A nanobody against 7,8-dihydroneopterin aldolase

The surface covered by this nanobody was a helical face of the target, together with a neighbouring strand and loops. It offered both nonpolar patches and charged side chains. The target was 7,8-dihydroneopterin aldolase from Nitriliruptoria, possibly just one domain of the protein.

Target sequence: MGAGDRIELVGLRAYGRHGVQPEEHTRGQPFVVDVTLSVDLRGAGASDALRDTVDYGALADRVRAAITDTRFDLIEALAEHVAGLALDEPRVEEASVRVAKPHAPVPADVGEVAVSVTRSRESAS

Starting nanobody: QVQLQESGGGLVQPGGSLRLSCAASGSISSLPLMGWYRQPPGKQREWVATIYRSGSINYADSVKGRFAISRDNAKNTVYLQMNDLKPEDTAVYYCNALKGDRYSWGQGTQVTVSS

This is the structural model for those sequences.
């Protein structure tokens, strides 16, 4: 595997209804998701062939659909779901997912609330 | 490490039913989640359903009302009951599980829906 090779989906924004507060379920709010995929890019870089890389456009659409078409109480669960979607791609060895609520309804004056998870594929021997 | 083995695939007519099983090599009661994905011919893999340790469940829209995921902790097995099968449900079905920070997938079982 190429050390440090990554594909990044940065700043994917969509409205969703995740959260425990009633207004989050009825009004919704924006969510911003970043996905970083650890993938060996040497093959795709040498071949210039789509079959040798991750279809990041399709993955981005699946992540957008996860934000809009699912409902979790916790953004930790949404982040986990997105990590599973990313790692379903066989070429992805590790996925880091950040899910942010820029307008989270919290009593403190914070810029945003976000969670990050990192998950990997079980090694084949 | 969780090793997973799917079974129950086969050939079925449209409108028919199948139940897929995913047997785990160890206890599943403490695993945060298990789920099913599928890969239709010539298409990318897609998510189908997830069951969480809490018993909560999420389904892809395309299978809601037709598919049911469940688990039996005593048998360390997760099931996917597939009803009202359609030709577009033809795919290799894979189960997965999360343990710690690592996901594992099984080898897959073929489901073919054809008249």
């Amino acid at each position: 595997m190429g050390a440090g090779d990554r594909i990044e989906l940065v700043g994917l924004r969509a409205y969703g209804r995740h959260g425990v507060q009633p207004e989050e379920h009825t009004r919704g709010q924006p969510f911003v998701v970043d996905v970083t995929l650890s993938v060996d890019l040497r093959g795709a870089g040498a071949s210039d062939a789509l079959r040798d890389t991750v279809d990041y456009g399709a993955l981005a659409d699946r992540v957008r659909a996860a934000i809009t078409d699912t409902r979790f109480d916790l953004i930790e669960a949404l982040a986990e779901h997105v990590a599973g979607l990313a790692l379903d791609e066989p070429r992805v060895e590790e996925a880091s997912v950040r899910v942010a609520k820029p307008h989270a309804p919290v009593p403190a004056d914070v810029g945003e609330v976000a969670v990050s998870v990192t998950r990997s594929r079980e090694s084949a021997s | 490490q969780v090793q997973l083995q799917e079974s129950g695939g086969g050939l079925v007519q449209p409108g028919g039913s199948l139940r897929l099983s995913c047997a785990a090599s160890g206890s599943i009661s403490s695993l945060p989640l298990m789920g099913w994905y599928r890969q239709p011919p010539g298409k990318q893999r897609e998510w189908v359903a997830t069951i969480y340790r809490s018993g909560s469940i999420n389904y892809a829209d395309s299978v809601k009302g037709r598919f049911a995921i469940s688990r039996d902790n005593a048998k360390n097995t997760v099931y996917l009951q597939m009803n009202d099968l359609k030709p577009e449900d033809t795919a290799v079905y894979y189960c997965n599980a999360l343990k710690g920070d690592r996901y594992s997938w099984g080898q897959g079982t073929q489901v073919t829906v054809s008249s």

Numbering runs sequentially along each chain, without an antibody scheme. All structures and outcomes here came from a model's predictions, and none was measured in a laboratory.

At the start, the binder's framework residues Tyr37, Arg45, Trp47 and Trp105 lay along the target helix bearing His81, Gly84, Leu85, Leu87 and Asp88. The binder's CDR2 loop met target Phe72, while its CDR3 ran beside target residues Arg119 to Glu122. Each variant was built on the best design so far, called the working design, and compared with it.

The first substitution was D101S, in CDR3. Binder Asp101 had a backbone-to-backbone hydrogen bond with target Ser120. Predicted affinity stayed about the same, and the change was not kept. Serine preserved that bond, probably because main-chain pairing asks little of the side chain.

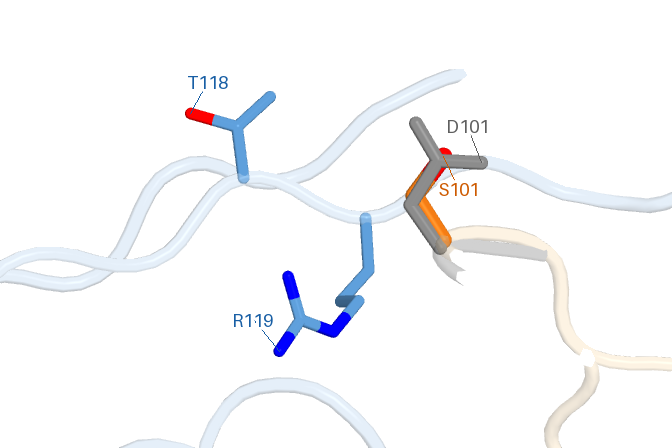
D101S near target Thr118 and Arg119, with the old side chain gray, the new one orange and target residues blue. Only one of the repeated predictions is pictured each time, with dashes for its possible hydrogen bonds; the text follows the consensus of the predictions, so the two can differ.

R102S replaced a binder arginine that hydrogen-bonded to target Ser120. By the model, this variant was about as likely to bind, and it was set aside. Serine also bonded to Ser120 and rested against target Glu122, so the long, positive side chain seemed dispensable.

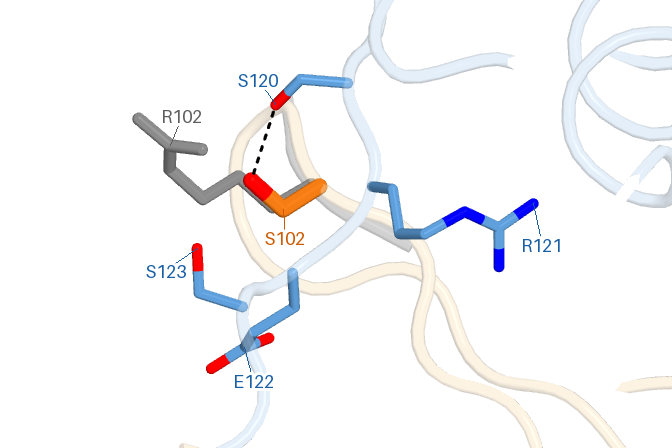
R102S with target Ser120, Arg121, Glu122 and Ser123.

Y103D altered a residue with many partners. Binder Tyr103 lay against target Gly84, Leu87 and Arg119, hydrogen-bonded to the side chain and backbone of Glu80, and paired its backbone with Ser120 and Glu122. The substitution was predicted to impair binding severely and was dropped. The model could no longer place the binder reliably. Aspartate presumably left the ring's space unfilled and brought a negative charge near Glu80.

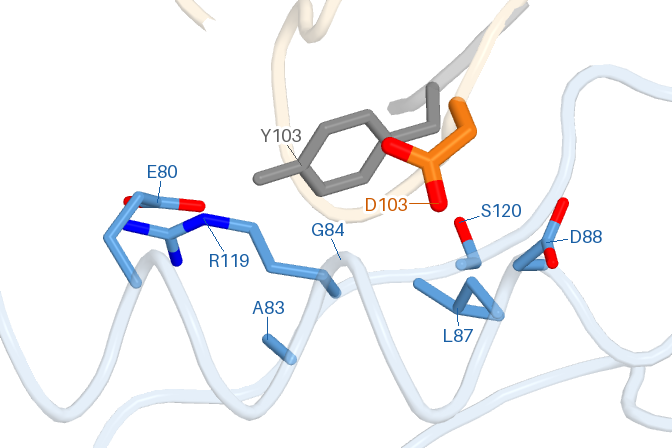
Y103D overlaid on the earlier pose, with target Glu80, Gly84, Leu87 and Arg119 among the residues shown.

R102G/Y103S changed the same tyrosine along with the arginine that bonded to target Ser120. Predicted affinity decreased sharply, and the pair was discarded. No dependable complex emerged. Loss of the ring was a plausible cause, although glycine could also have loosened the backbone pairing.

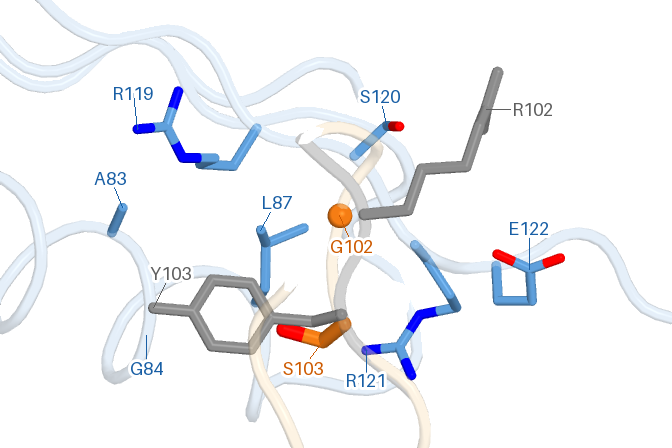
R102G/Y103S overlaid on the earlier pose, near target Gly84, Leu87 and Arg119 to Glu122.

L98F put an aromatic ring in place of a CDR3 leucine that leaned against target Glu80. This variant was far less likely to bind, by the model, so leucine stayed. The binding position became uncertain, perhaps because the rigid ring did not fit the available space.

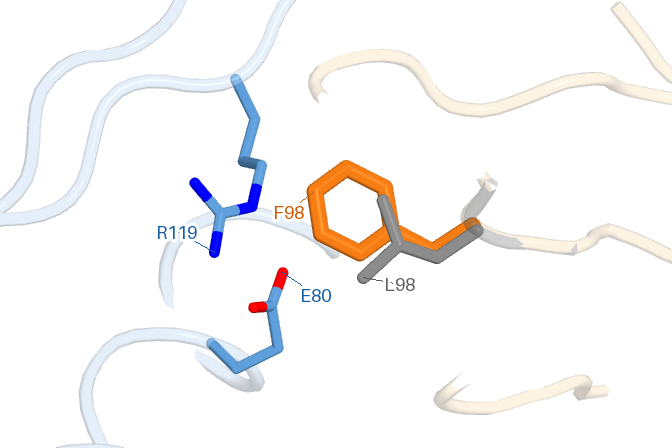
L98F overlaid on the earlier pose, beside target Glu80 and Arg119.

L98I exchanged that leucine beside target Glu80 for its isomer. It was expected to hurt greatly and was also dropped. Again the model found no trustworthy arrangement. Isoleucine is the same size as leucine but branches nearer the backbone, so the two results suggested that shape mattered here, possibly for supporting CDR3 itself.

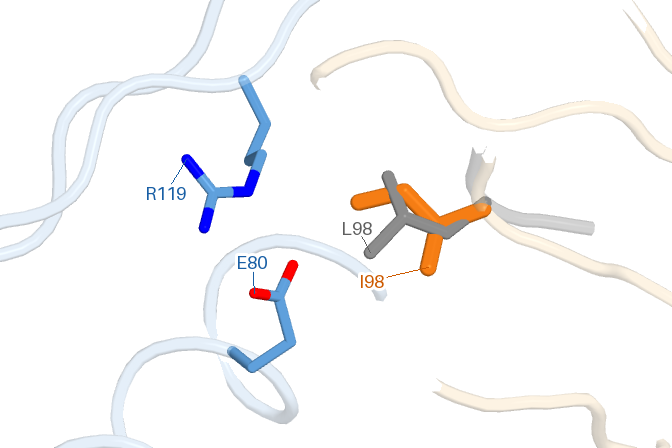
L98I beside target Glu80 and Arg119.

G100D added an acidic side chain where binder Gly100 only grazed target Arg119. Predicted binding hardly moved, and glycine was retained. The new aspartate made no lasting contact with the target. Neighbouring Asp101 formed a salt bridge with Arg119, but this brought no evident net benefit.

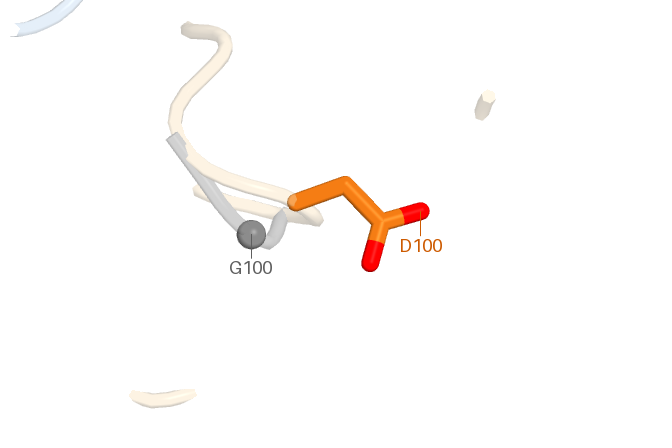
G100D, with no target residue close enough to be drawn.

S104N lengthened a binder serine that just brushed target Glu122. It was expected neither to help nor to hurt, and was not adopted. Asparagine settled against Glu122, while binder Gln1 lost its hydrogen bond to that residue. Contacts at this edge appeared to be worth little.

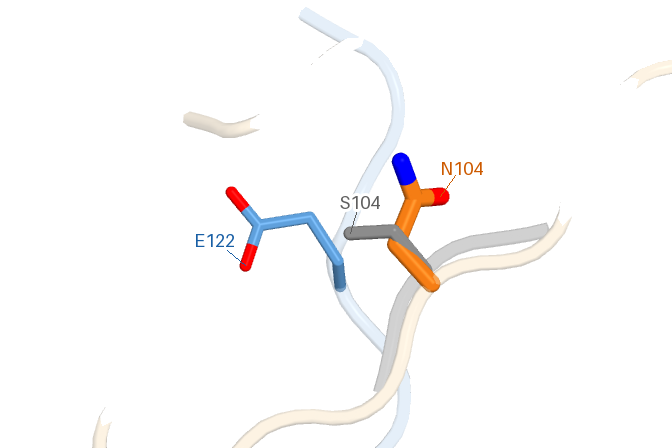
S104N beside target Glu122.

Y52F removed the hydroxyl from a CDR2 tyrosine that rested on target Phe72. The substitution was predicted to improve binding, and this variant became the working design. Phenylalanine held on to Phe72 and also reached Ala77, and a purely nonpolar ring probably suited those neighbours better. Binder Asn58 gained a hydrogen bond to the backbone of target Arg71, Trp47 met target Thr70, and Tyr103 met target Ala83. Meanwhile, Leu98 eased away from target Glu80, and Tyr103 kept only its bond to that residue's backbone.

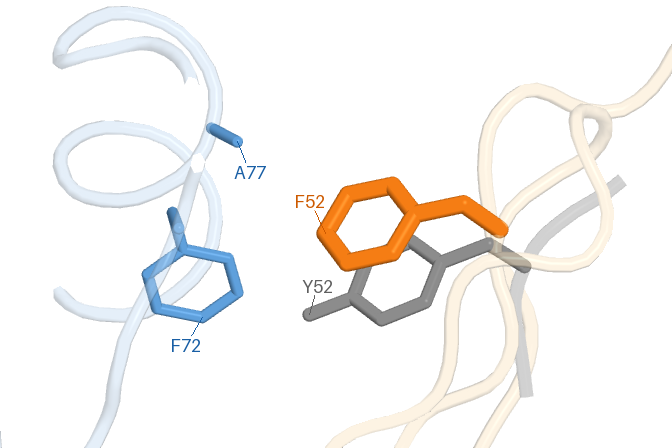
Y52F with target Phe72 and Ala77.

G100D was then tried alongside Phe52, with binder Gly100 still at the fringe of target Arg119. Predicted affinity was essentially unchanged, and the substitution was left out. As before, Asp100 found no steady partner and Asp101 bridged to Arg119. Placing an acid near an arginine did not guarantee that the two would pair.

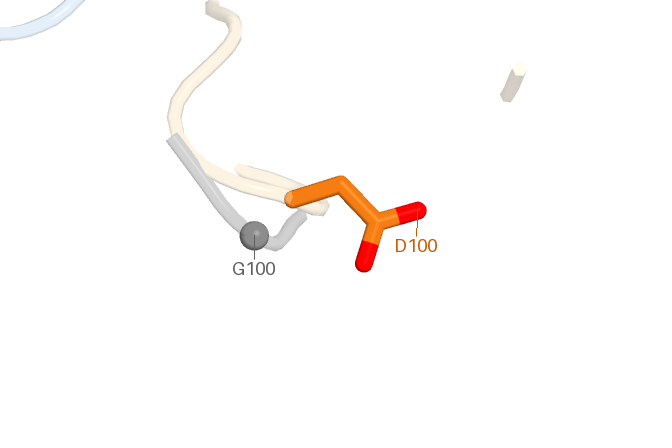
G100D in the Phe52 design, with no target residue near enough to show.

L98F/G100Y introduced two aromatic rings into CDR3. Binder Leu98 now only skimmed target Glu80 and Arg119, and Gly100 skimmed Arg119. The pair was predicted to diminish binding drastically and was abandoned. The model could not settle on a complex. L98F alone had done the same earlier, so it may have been sufficient, leaving the effect of Tyr100 unknown.

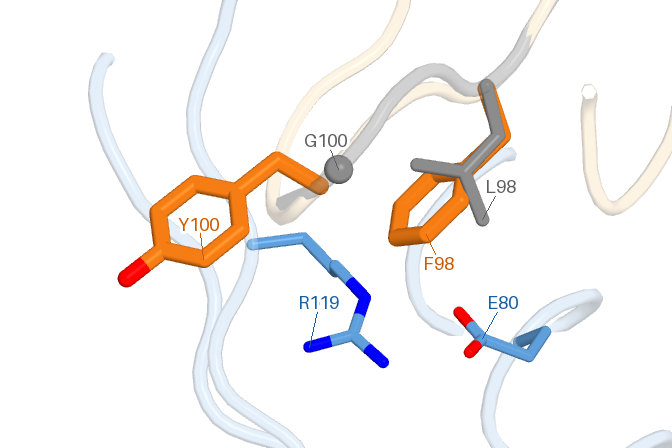
L98F/G100Y overlaid on the earlier pose, with target Glu80 and Arg119.

L33Y enlarged a CDR1 leucine that lightly touched target Glu80. By the model, the variant was much less likely to bind, and Leu33 remained. Tyrosine made only a glancing contact with target His81, and binder Tyr103 regained its hydrogen bond to the Glu80 side chain. These contacts did not explain so large a decline.

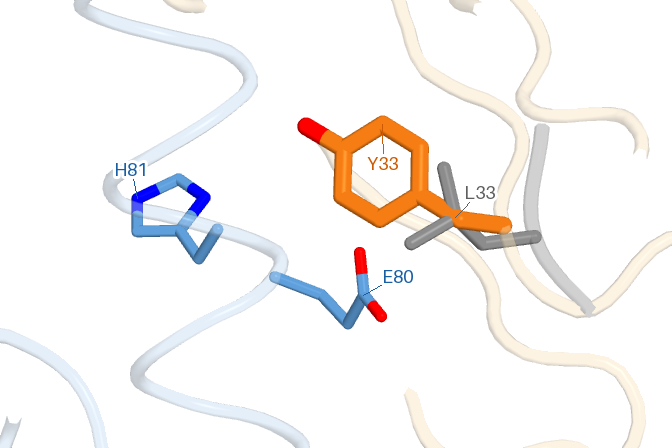
L33Y near target Glu80 and His81.

F52Y/Y103W restored the hydroxyl to the binder ring touching target Phe72 and Ala77, and enlarged the ring lying on target Ala83, Gly84, Leu87 and Arg119. Predicted affinity fell steeply, so neither change was kept. The binder had no reliable placement. Since the starting design had accommodated Tyr52, crowding by tryptophan was the likelier cause, though it was not tested alone.

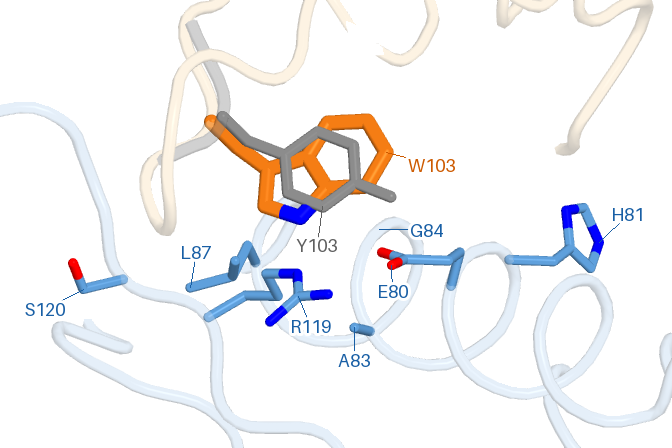
Y103W with target residues including Ala83, Gly84, Leu87 and Arg119.

T50I replaced a CDR2 threonine that was only just in reach of target His81. It was predicted to boost binding greatly and joined Phe52 in the working design. Isoleucine nestled against both His81 and Phe72. It branches like threonine but is larger and lacks the hydroxyl, so it probably filled a gap between the two target rings. Binder Asn58 also came against target Thr70, and Lys64 hydrogen-bonded to the backbone of target Asp69.

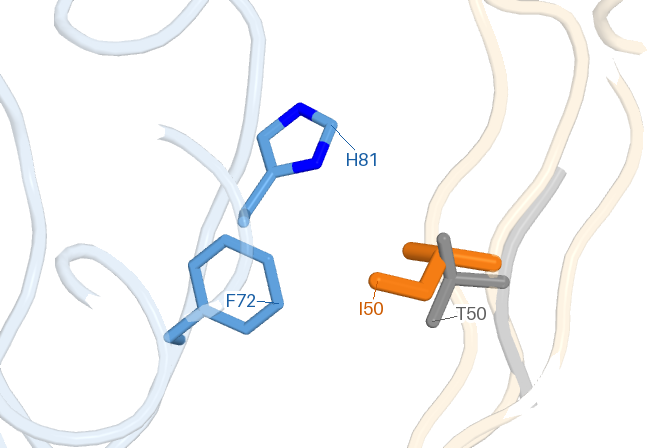
T50I with target Phe72 and His81.

N58Y changed the binder asparagine that touched target Thr70 and Phe72 and bonded to the backbone of Arg71. This was expected to hurt badly, and asparagine was kept. No convincing complex was predicted. Tyrosine was probably too bulky to sit so close to the target loop, and it could not offer the same amide hydrogen bond.

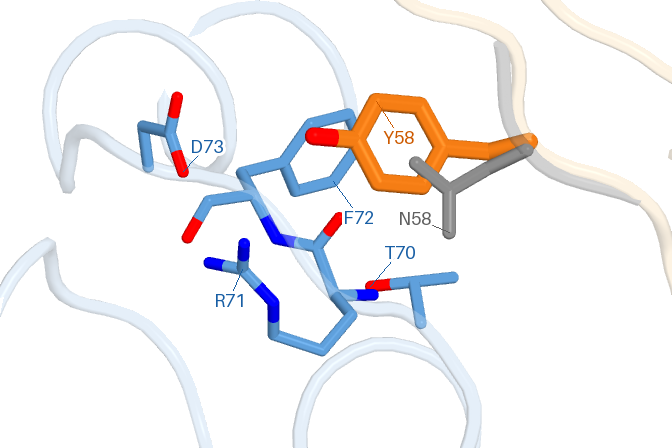
N58Y overlaid on the earlier pose, with target Thr70, Arg71, Phe72 and Asp73.

P32G/Y103F combined changes in CDR1 and CDR3. Binder Pro32 had no persistent target contact, while Tyr103 still lay on target Ala83, Gly84, Leu87 and Arg119 and bonded to the backbone of Glu80. Predicted affinity increased, and both substitutions entered the working design. Phenylalanine lost the Glu80 bond but kept the ring contacts and the backbone pairing with Ser120 and Glu122, which suggested that the hydroxyl was unnecessary. Gly32 made no steady contact, though it may have relaxed CDR1. Neither change was tested alone, so the gain belonged to the pair.

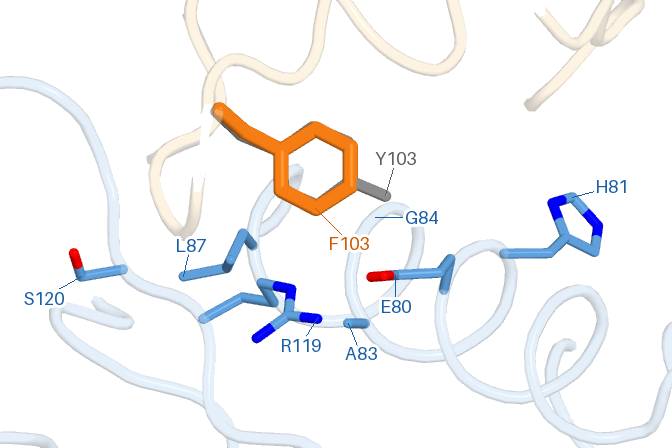
Y103F with target residues including Glu80, Ala83, Gly84, Leu87 and Arg119.

The best design overall carried P32G/T50I/Y52F/Y103F. Its interface was modelled with confidence, and it was predicted to bind far better than the starting nanobody.

Final nanobody: QVQLQESGGGLVQPGGSLRLSCAASGSISSLGLMGWYRQPPGKQREWVAIIFRSGSINYADSVKGRFAISRDNAKNTVYLQMNDLKPEDTAVYYCNALKGDRFSWGQGTQVTVSS

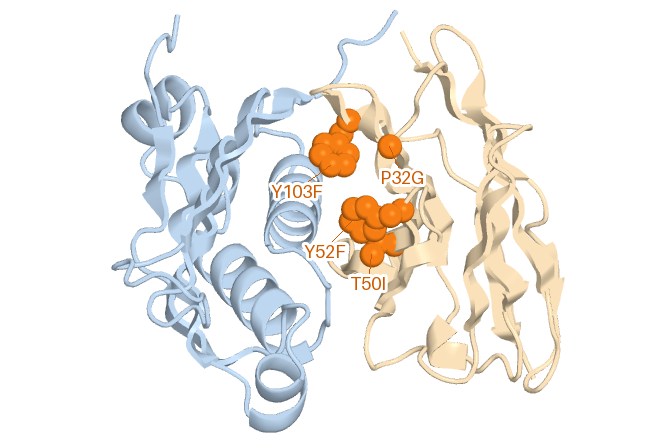
The whole final complex, with the target pale blue, the binder pale orange and the side chains that differ from the start as orange spheres.

For this target, the predictions favored nonpolar side chains of the right size at two sites. One was the patch formed by target Phe72, Ala77 and His81, best served by isoleucine at binder position 50 and phenylalanine at 52, with a compact asparagine at 58 bonding to the adjacent loop. The other was the surface of target Ala83, Gly84, Leu87 and Arg119, which suited phenylalanine or tyrosine at binder position 103, while the CDR3 backbone paired with Ser120 and Glu122. Binder Tyr37, Arg45, Trp47 and Trp105 covered the target helix in both the starting and final designs, though they were never varied.

The polar substitutions tried singly at binder positions 100, 101, 102 and 104 made little predicted difference. The predictions favored keeping leucine at 33 and 98, and avoiding tyrosine at 58 and aspartate at 103. Serine and tryptophan at 103 also looked unfavorable, although each was seen only alongside another substitution.